# Antibody variants against a DUF771 domain-containing protein

The target was a DUF771 domain-containing protein from Mammaliicoccus.

Target sequence: MQQQLNATINIPSEFILITKVEYEQLLNNHNEGKFISLKELANHLDCSPQWLKENILFNPRYKNDLKEFVHYPSSSGEKYHIHQKRAYEYFDKHSISIFDRKNK

Starting antibody Fv, with the heavy chain (HC) and light chain (LC) each numbered sequentially: VH: EVQLVQSGAEVKKPGSSVKVSCKASGGTFSYNIFSWVRQAPGQGLEWMGVIKLSLGIINYAQKFQGRVTITADESTSTAYMELSSLRSEDTAVYYCARVSRIPRYFISWGQGTLVTVSS VL: NFMLTQPHSVSESPGKTVTISCTRSSGSIERNKVQWYQQRPGSAPTTVIYEDKNRPSGVPDRFSGSIDSSSNSASLTISGLKTEDEADYYCQSLDTSLFIFVFGGGTKLTVL

A model of the two together, with the target as the first chain:
Amino acid sequence: MQQQLNATINIPSEFILITKVEYEQLLNNHNEGKFISLKELANHLDCSPQWLKENILFNPRYKNDLKEFVHYPSSSGEKYHIHQKRAYEYFDKHSISIFDRKNK
Amino acid sequence: EVQLVQSGAEVKKPGSSVKVSCKASGGTFSYNIFSWVRQAPGQGLEWMGVIKLSLGIINYAQKFQGRVTITADESTSTAYMELSSLRSEDTAVYYCARVSRIPRYFISWGQGTLVTVSS
Amino acid sequence: NFMLTQPHSVSESPGKTVTISCTRSSGSIERNKVQWYQQRPGSAPTTVIYEDKNRPSGVPDRFSGSIDSSSNSASLTISGLKTEDEADYYCQSLDTSLFIFVFGGGTKLTVL
């Protein structure tokens, strides 16, 4: 049985107290970012998941780029895992070229 | 779901300017595309211009070129349309709308802002 | 620049079918997708058709869109007309530039 010493420790307002577990979780979230589903990406792009698959995700024109941030399911029942930040930036950057495809 | 809330009605004198705001909530503001459309009483819809802030794209209808300025403020999630040198024929309801990101249509509309230009 | 021309008004009885035309003055209507908006009095417009023929979620399947390349026109067809369909209808398309939008003059639909 460990003895305890009670002390008052003031934490300056510029600092907060967090556990080591919480600190590690913040580091992981910062470095990896958030992953989203096919449905979430389709909703962000204002299209259906089926439209997104047929016109973008399985289009050879884009597939090499998409492999960098889209984890395609390898078996029945496996879900897409898509890096949110990289996907949103990619489709934002390439929105004009995707629009041109629909108009040509 | 992105919701668009516009500033209130305004009464203006000829020769002045008006700046209408459009606050967006939901989604990531910098990835949105905003358009402004007006409608004079008893008349049709008239496109004024569009902004895509993330790519630095701003386009105006030729009719409004030189009188309209469309801007956006990411820190307040607000798009703006300013129309200068107002005339009585500028009396209209001014709508902001969000342009869909991949299909190209006006997916969400603000409630409209009535601007009345009277002497 | 181009124009979209719509009839000023159309009318039809409840339960019947109406077709509203939208003719593009220059450039190909096939290459430049057409949207349709419904506007009830005192309200902001809402989308009923996008990219020629697609319905947003919640739009009844009695609304349909089509393209006729030979006349360079689009059509909105509303079957099984209801009194709630009484509204102004606008077509909209693009200039060949990606971010230039043009509306038709609008069509007032009266359901008698």
């Amino acid at each position: 049985m460990q003895q305890q010493l009670n002390a008052t420790i003031n934490i300056p307002s510029e600092f907060i107290l967090i556990t080591k577990v919480e600190y590690e979780q913040l580091l992981n979230n910062h470095n990896e970012g958030k992953f989203i589903s096919l449905k979430e990406l389709a909703n962000h792009l204002d299209c259906s998941p089926q439209w997104l698959k047929e016109n973008i995700l399985f289009n050879p024109r884009y597939k090499n780029d998409l492999k960098e941030f889209v984890h395609y399911p390898s078996s029945s029942g496996e879900k897409y895992h898509i890096h949110q930040k990289r996907a949103y930036e990619y489709f934002d950057k390439h929105s004009i070229s995707i629009f041109d495809r629909k108009n040509k | 779901e992105v919701q668009l809330v516009q500033s209130g009605a305004e009464v203006k004198k000829p020769g002045s300017s008006v700046k209408v705001s459009c606050k967006a909530s939901g989604g990531t503001f910098s990835y949105n595309i905003f358009s402004w459309v007006r409608q004079a009483p008893g008349q049709g819809l008239e496109w004024m211009g569009v902004i895509k802030l993330s790519l630095g794209i701003i386009n105006y209808a030729q009719k409004f070129q030189g009188r309209v300025t469309i801007t956006a403020d990411e820190s307040t999630s607000t798009a703006y349309m300013e129309l200068s040198s107002l005339r009585s024929e500028d009396t209209a309801v001014y709508y902001c709308a969000r342009v869909s990101r991949i299909p190209r249509y006006f997916i969400s509309w603000g409630q409209g802002t009535l601007v009345t230009v009277s002497s | 620049n181009f124009m979209l021309t719509q009839p000023h008004s159309v009318s039809e009885s409840p339960g019947k079918t109406v077709t509203i035309s939208c003719t593009r003055s220059s450039g190909s209507i096939e290459r430049n997708k057409v949207q349709w908006y419904q506007q009830r009095p005192g309200s902001a417009p809402t989308t009923v058709i996008y990219e020629d023929k697609n319905r947003p979620s919640g739009v009844p399947d009695r609304f349909s869109g089509s393209i006729d390349s030979s006349s360079n026109s689009a059509s909105l067809t509303i079957s099984g007309l209801k009194t709630e369909d009484e509204a102004d209808y606008y077509c909209q398309s693009l200039d060949t530039s990606l971010f230039i939008f043009v509306f038709g003059g609008g069509t007032k639909l009266t359901v008698l």

All structures and binding changes described here were predicted by computation, and none was measured.

## The loops facing target Ile96 and Phe99

The first candidate carried LC Leu98Trp, in CDR3, and ranked better than the starting design. Leucine had made no consistent contact with the target, whereas tryptophan lay against target Ile96 and Asp100. The larger indole probably reached a surface that leucine could not. This candidate became the current lead.

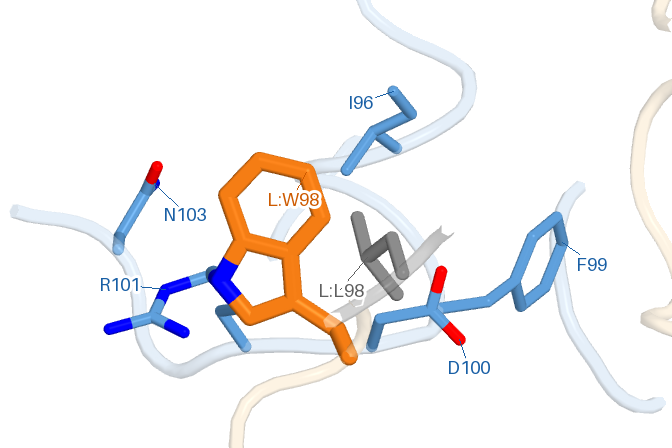
LC Leu98Trp near target Ile96, Phe99 and Asp100, with the old side chain in gray, the new one in orange and target residues in blue. Here and below, any dashes link polar atoms that lie close in one sampled model; only those that persist from model to model count as bonds in the text.

With HC Ser100Ala/Arg101Lys/Arg104Phe added in CDR3, the modelled interface improved. Alanine sat against target Asp46 as serine had. Lysine reproduced the arginine's contacts, resting on target His44 and Leu45, hydrogen bonding to the His44 backbone, and holding Asp46 through a salt bridge and a main-chain hydrogen bond. The clearest difference was at HC position 104, where arginine had only grazed target Ile96 and Asp100, and phenylalanine settled onto target Ser95, Ile96 and Phe99.

Nearby, LC Leu94 and Thr96 came against target Phe99, and the threonine gained a hydrogen bond to target Asp100. HC Ile57 left target Ile96, while HC Ile102 lost its contact with target Phe99 and its backbone hydrogen bond with target Leu45. An aromatic ring on a largely hydrophobic patch was a plausible source of the gain, but this candidate alone could not separate the swaps. All three were carried forward.

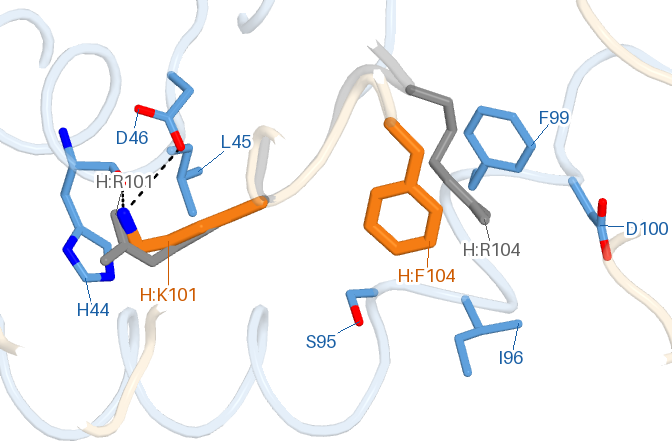
HC Arg101Lys and Arg104Phe with target His44, Leu45, Asp46, Ser95, Ile96 and Phe99.

LC Lys33Phe, in CDR1, was predicted to be advantageous. The lysine had hovered at the edge of target Phe99, Lys102 and Asn103, while phenylalanine packed against target Phe99, Arg101 and Lys102. A ring can cover both an aromatic neighbour and the aliphatic stems of basic residues, and removing a positive charge beside those residues may also have helped. The swap joined the current lead.

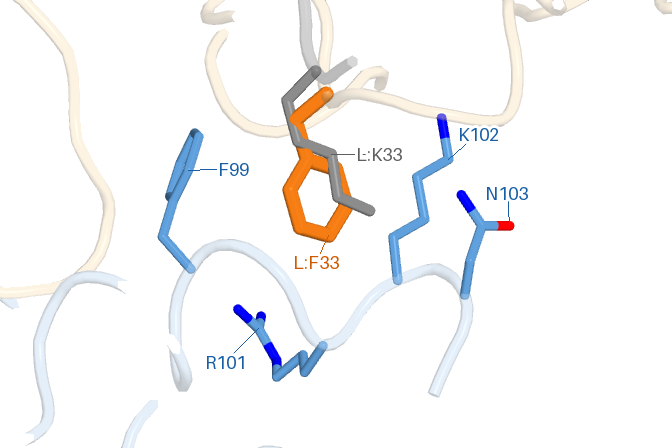
LC Lys33Phe beside target Phe99, Arg101, Lys102 and Asn103.

## Around target Asp46, Trp51 and Asp92

The next candidate, HC Pro103Trp in CDR3, ranked worse than the current lead and was set aside. Proline had fitted against target Cys47 and Trp51, but tryptophan touched only Trp51. The neighbouring HC Ile102 also changed partners, giving up target Leu45, Phe91 and Ser95 for Asp46, Cys47 and Phe99. The added bulk, or the loss of proline's backbone restraint, probably pulled the isoleucine out of its hydrophobic seat.

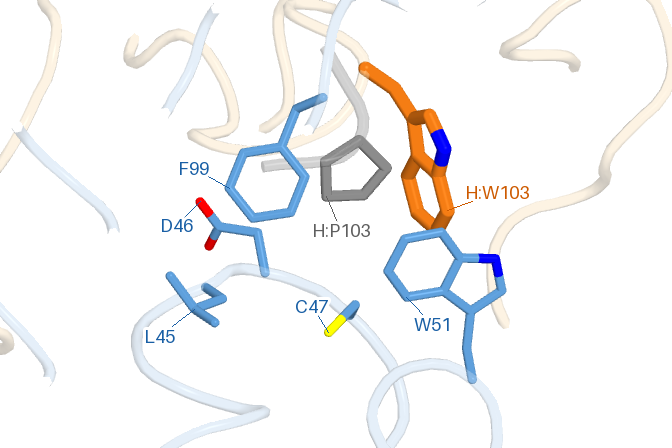
HC Pro103Trp with target Leu45, Asp46, Cys47 and Trp51.

HC Lys101Arg, which restored the starting residue, was predicted to be tolerated, ranking about level with the current lead. Arginine kept the packing on target His44 and Leu45 and the hydrogen bonds to His44 and Asp46. The salt bridge to target Asp46 disappeared, while HC Ile102 regained its backbone hydrogen bond with target Leu45. Either long, basic side chain seemed to serve, suggesting that this position had contributed little to the earlier triple swap's gain. Lysine stayed.

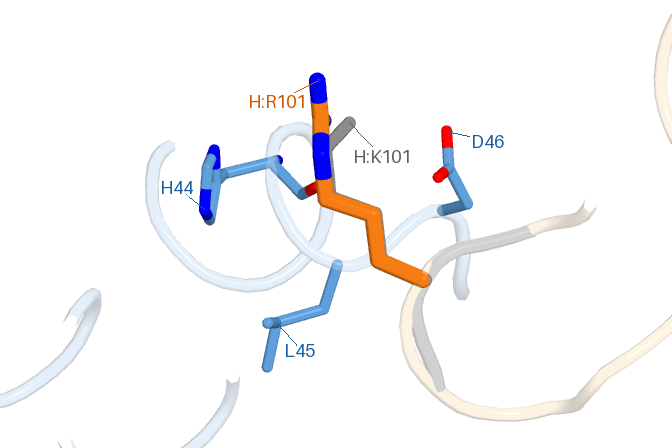
HC Lys101Arg alongside target His44, Leu45 and Asp46.

When HC Lys52Tyr was introduced in CDR2, the modelled interface deteriorated. Lysine's salt bridge with target Asp92 gave way to a hydrogen bond from tyrosine to target Ser95. HC Lys101 then paired with target Asp92, losing its salt bridge to Asp46 and its hydrogen bond to the His44 backbone, and HC Ile102 came off target Ile98. The target's aspartates apparently did best with a basic partner apiece. The current lead was unchanged.

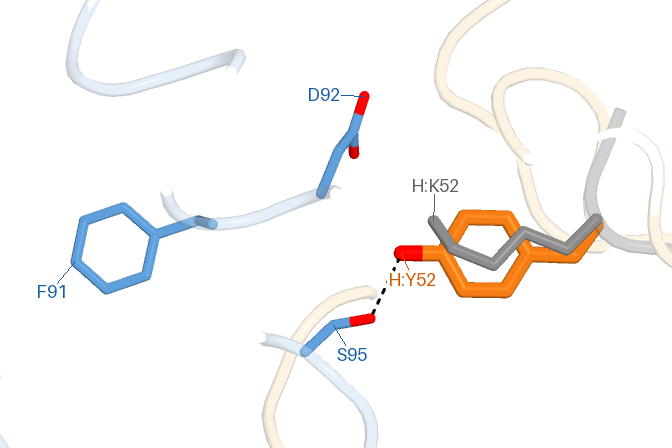
HC Lys52Tyr near target Phe91, Asp92 and Ser95.

A candidate combining HC Ile102Val with LC Asn32Tyr/Asn54Phe ranked about the same as the current lead. Valine held on to target Leu45, Trp51 and Phe91, lost Ser95 and Ile98, and picked up Ile56 and a backbone hydrogen bond with Leu45. Both asparagines had been only marginally in contact. In their place, LC Tyr32 in CDR1 made a backbone hydrogen bond to target Lys102, and LC Phe54 in CDR2 leaned on target Trp51.

Elsewhere, HC Ile33 and Val99 reached target Phe99, and HC Lys52 added packing against target Asp92. However, HC Phe104 slipped off target Ser95 and Ile96, and LC Phe33 off target Phe99. Gains and losses may have cancelled, and none of these swaps was kept.

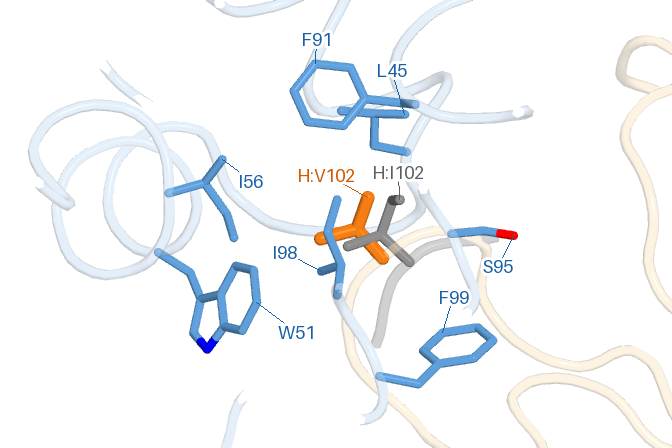
HC Ile102Val among target Leu45, Trp51, Ile56, Phe91, Ser95 and Ile98.

HC Ile102Leu left the ranking essentially unchanged. Leucine occupied the same cluster of target Leu45, Trp51, Phe91 and Ile98, dropping the contact with Ser95 and adding the backbone hydrogen bond with Leu45. Together with the valine candidate, this suggested that the site accepted branched aliphatic side chains without much regard to exact shape. The current lead retained isoleucine.

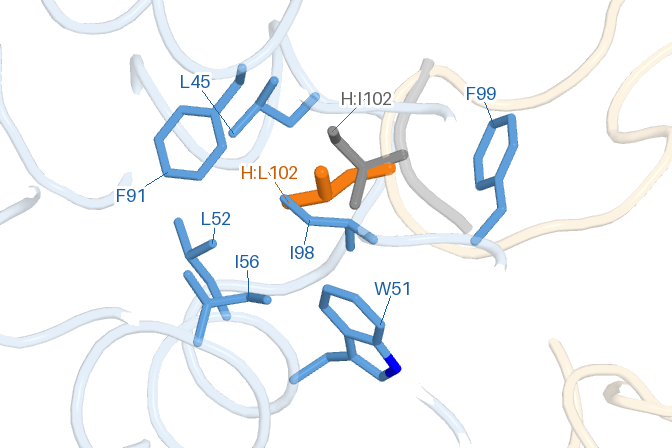
HC Ile102Leu among target Leu45, Trp51, Phe91 and Ile98.

## Along the target surface from Asp92 to Lys102

The candidate bearing LC Thr96Asn, in CDR3, was predicted to bind more weakly and was not taken forward. Both residues lay against target Phe99 and Asp100 and hydrogen bonded to Asp100, so the contacts did not explain the difference.

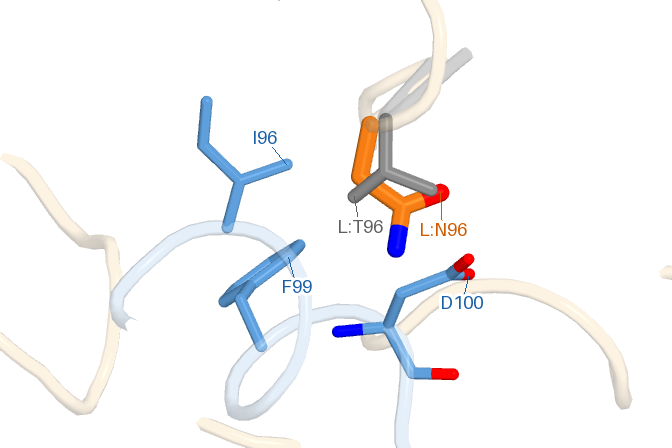
LC Thr96Asn next to target Ile96, Phe99 and Asp100.

HC Lys52Phe/Lys101Arg together with LC Phe33Ile ranked far worse than the current lead. HC Phe52 could not form the salt bridge to target Asp92 and scarcely reached it. HC Arg101 paired with that aspartate instead, and the salt bridge to target Asp46 and hydrogen bond to target His44 were lost. LC Ile33 still met target Phe99, but no longer Arg101 or Lys102.

In addition, HC Tyr31 left target Asp92, and HC Ile102 traded target Phe91 and Ser95 for Phe99 and a backbone hydrogen bond with Leu45. Since HC Lys101Arg alone had been tolerated, the other swaps were the likelier causes, and the rearranged charges echoed HC Lys52Tyr. Their separate shares remained unknown, and the candidate was dropped.

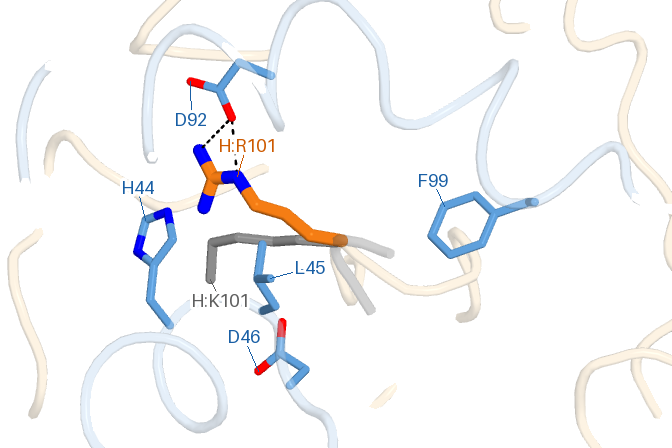
HC Lys101Arg with target His44, Leu45, Asp46 and Asp92.

HC Phe104Arg, a return to the starting residue, was predicted to be damaging. The ring had covered target Ser95, Ile96 and Phe99, whereas arginine merely brushed Ser95. LC Phe33 also lost its hold on target Phe99, although HC Pro103 gained a contact with target Asp46. By isolating one member of the earlier HC CDR3 triple swap, this candidate supported the idea that phenylalanine had contributed through hydrophobic packing. HC Phe104 remained in the current lead.

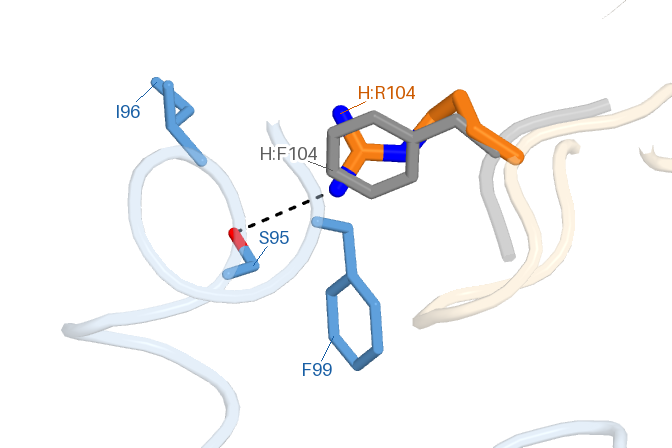
HC Phe104Arg facing target Ser95, Ile96 and Phe99.

With LC Phe33Gln, the modelled interface deteriorated. Glutamine only skimmed target Phe99, Arg101 and Lys102, where the ring had packed, and LC Phe99 lost contact with target Ile96. Neutral glutamine, like the original lysine, ranked below phenylalanine, so the ring's advantage probably involved its packing as well as any effect of removing a charge. The swap was discarded.

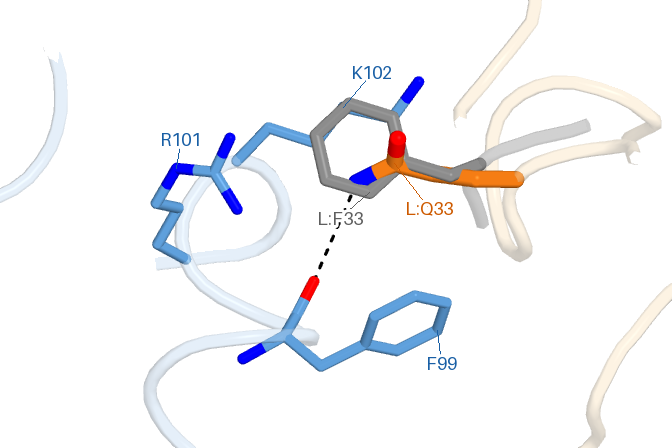
LC Phe33Gln beside target Phe99, Arg101 and Lys102.

## The polar edges near target His44 and Asp100

HC Tyr31Glu, in CDR1, ranked on a par with the current lead. Tyrosine had rested against target His44, Tyr88 and Asp92, and glutamate hardly engaged any of them. Meanwhile, HC Ile102 gained the backbone hydrogen bond with target Leu45. Either the tyrosine's packing was worth little or the new bond made up for it. The current lead kept tyrosine.

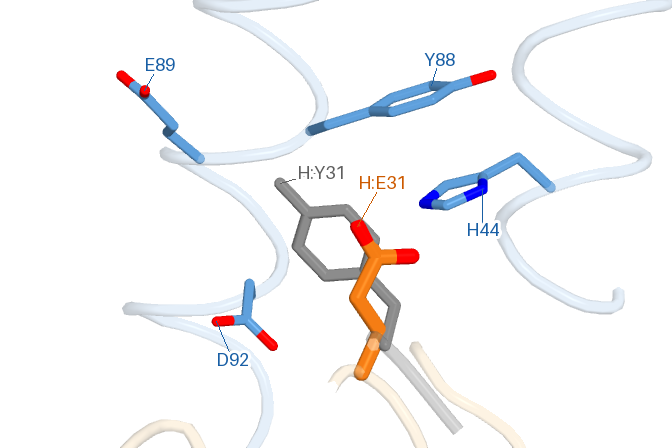
HC Tyr31Glu near target His44, Tyr88, Glu89 and Asp92.

The HC Lys101Asn candidate was predicted to bind far more weakly. Asparagine preserved the hydrogen bonds to target His44 and Asp46 and the contact with Leu45. However, it no longer packed against target His44, and it offered Asp46 a neutral hydrogen bond in place of the salt bridge. LC Glu51 also lost its hydrogen bond to target Trp51. Because arginine had been tolerated without that salt bridge, the likelier requirement was the length and positive charge that lysine and arginine share. Lysine was retained.

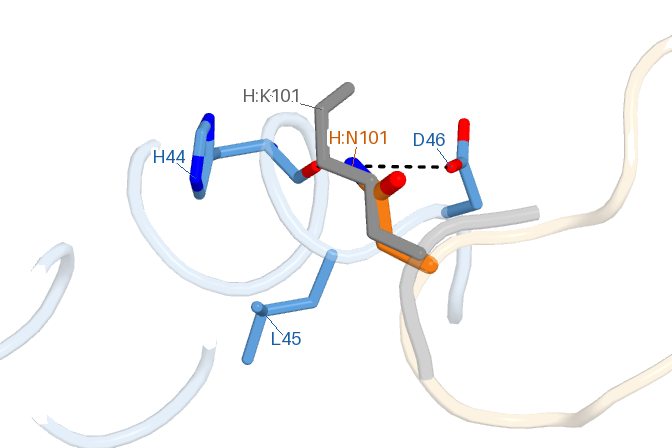
HC Lys101Asn alongside target His44, Leu45 and Asp46.

Combining HC Val99Lys with LC Arg31Tyr/Asp52Tyr gave a candidate that ranked far worse. It could not be placed reliably on the target, so only the old contacts could be read. HC Val99, in CDR3, had lain just within reach of target Asp46. LC Arg31, in CDR1, had formed a salt bridge with target Asp100 and met target Asn103 through packing and a backbone hydrogen bond. LC Asp52, in CDR2, had formed a salt bridge with target Lys102. Removing these charge pairs may have been costly, as may fitting a lysine into the valine's place, but no single swap could be blamed. None was adopted.

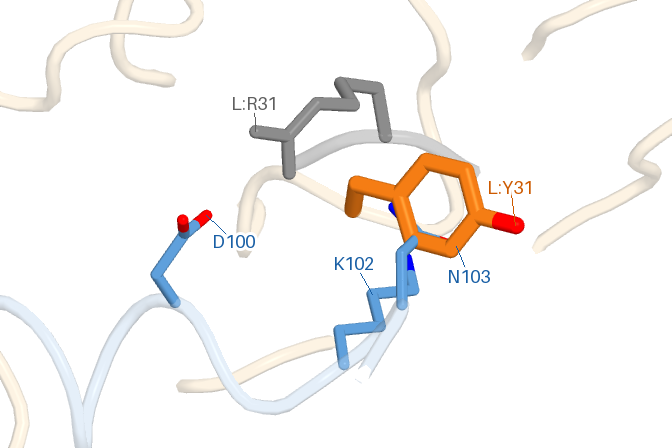
LC Arg31Tyr, overlaid on the current lead's pose, with target Asp100, Lys102 and Asn103.

## The whole interface

The best design overall carried HC Ser100Ala/Arg101Lys/Arg104Phe and LC Lys33Phe/Leu98Trp. It ranked far better than the start, and its interface was predicted with confidence, although LC Trp98 no longer showed the steady contacts it had made when introduced.

Final sequence: VH: EVQLVQSGAEVKKPGSSVKVSCKASGGTFSYNIFSWVRQAPGQGLEWMGVIKLSLGIINYAQKFQGRVTITADESTSTAYMELSSLRSEDTAVYYCARVAKIPFYFISWGQGTLVTVSS VL: NFMLTQPHSVSESPGKTVTISCTRSSGSIERNFVQWYQQRPGSAPTTVIYEDKNRPSGVPDRFSGSIDSSSNSASLTISGLKTEDEADYYCQSLDTSWFIFVFGGGTKLTVL

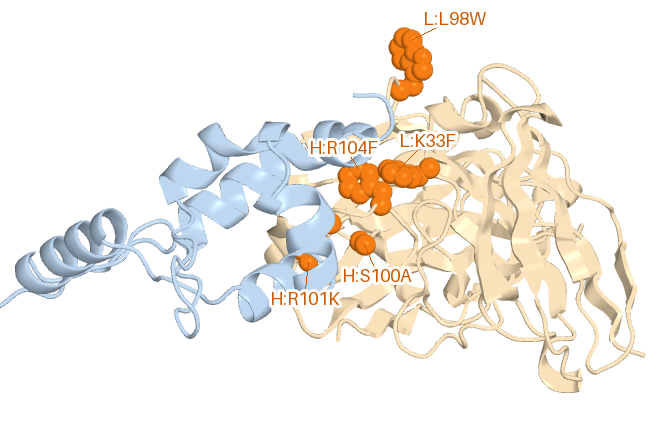
The final complex, with the target in pale blue, the binder in pale orange and the side chains that differ from the start as orange spheres.

The predictions favored hydrophobic packing bordered by complementary charges. Phenylalanine suited both HC 104 and LC 33, around target Phe99, and tryptophan was preferred to leucine at LC 98. HC 102 accepted a branched aliphatic residue against target Leu45, Trp51 and Phe91, with proline beside it at HC 103. The acidic sites favored lysine at HC 52 for target Asp92, and lysine or arginine at HC 101 near target Asp46, which HC Arg98 also engaged. LC Arg31, Glu51 and Asp52 matched the charges of target Asp100, Arg101 and Lys102, though none was tested alone.

The changes to avoid, on these predictions, were an aromatic residue at HC 52, a short neutral one at HC 101, tryptophan at HC 103, asparagine for threonine at LC 96, and polar replacements for HC Phe104 or LC Phe33.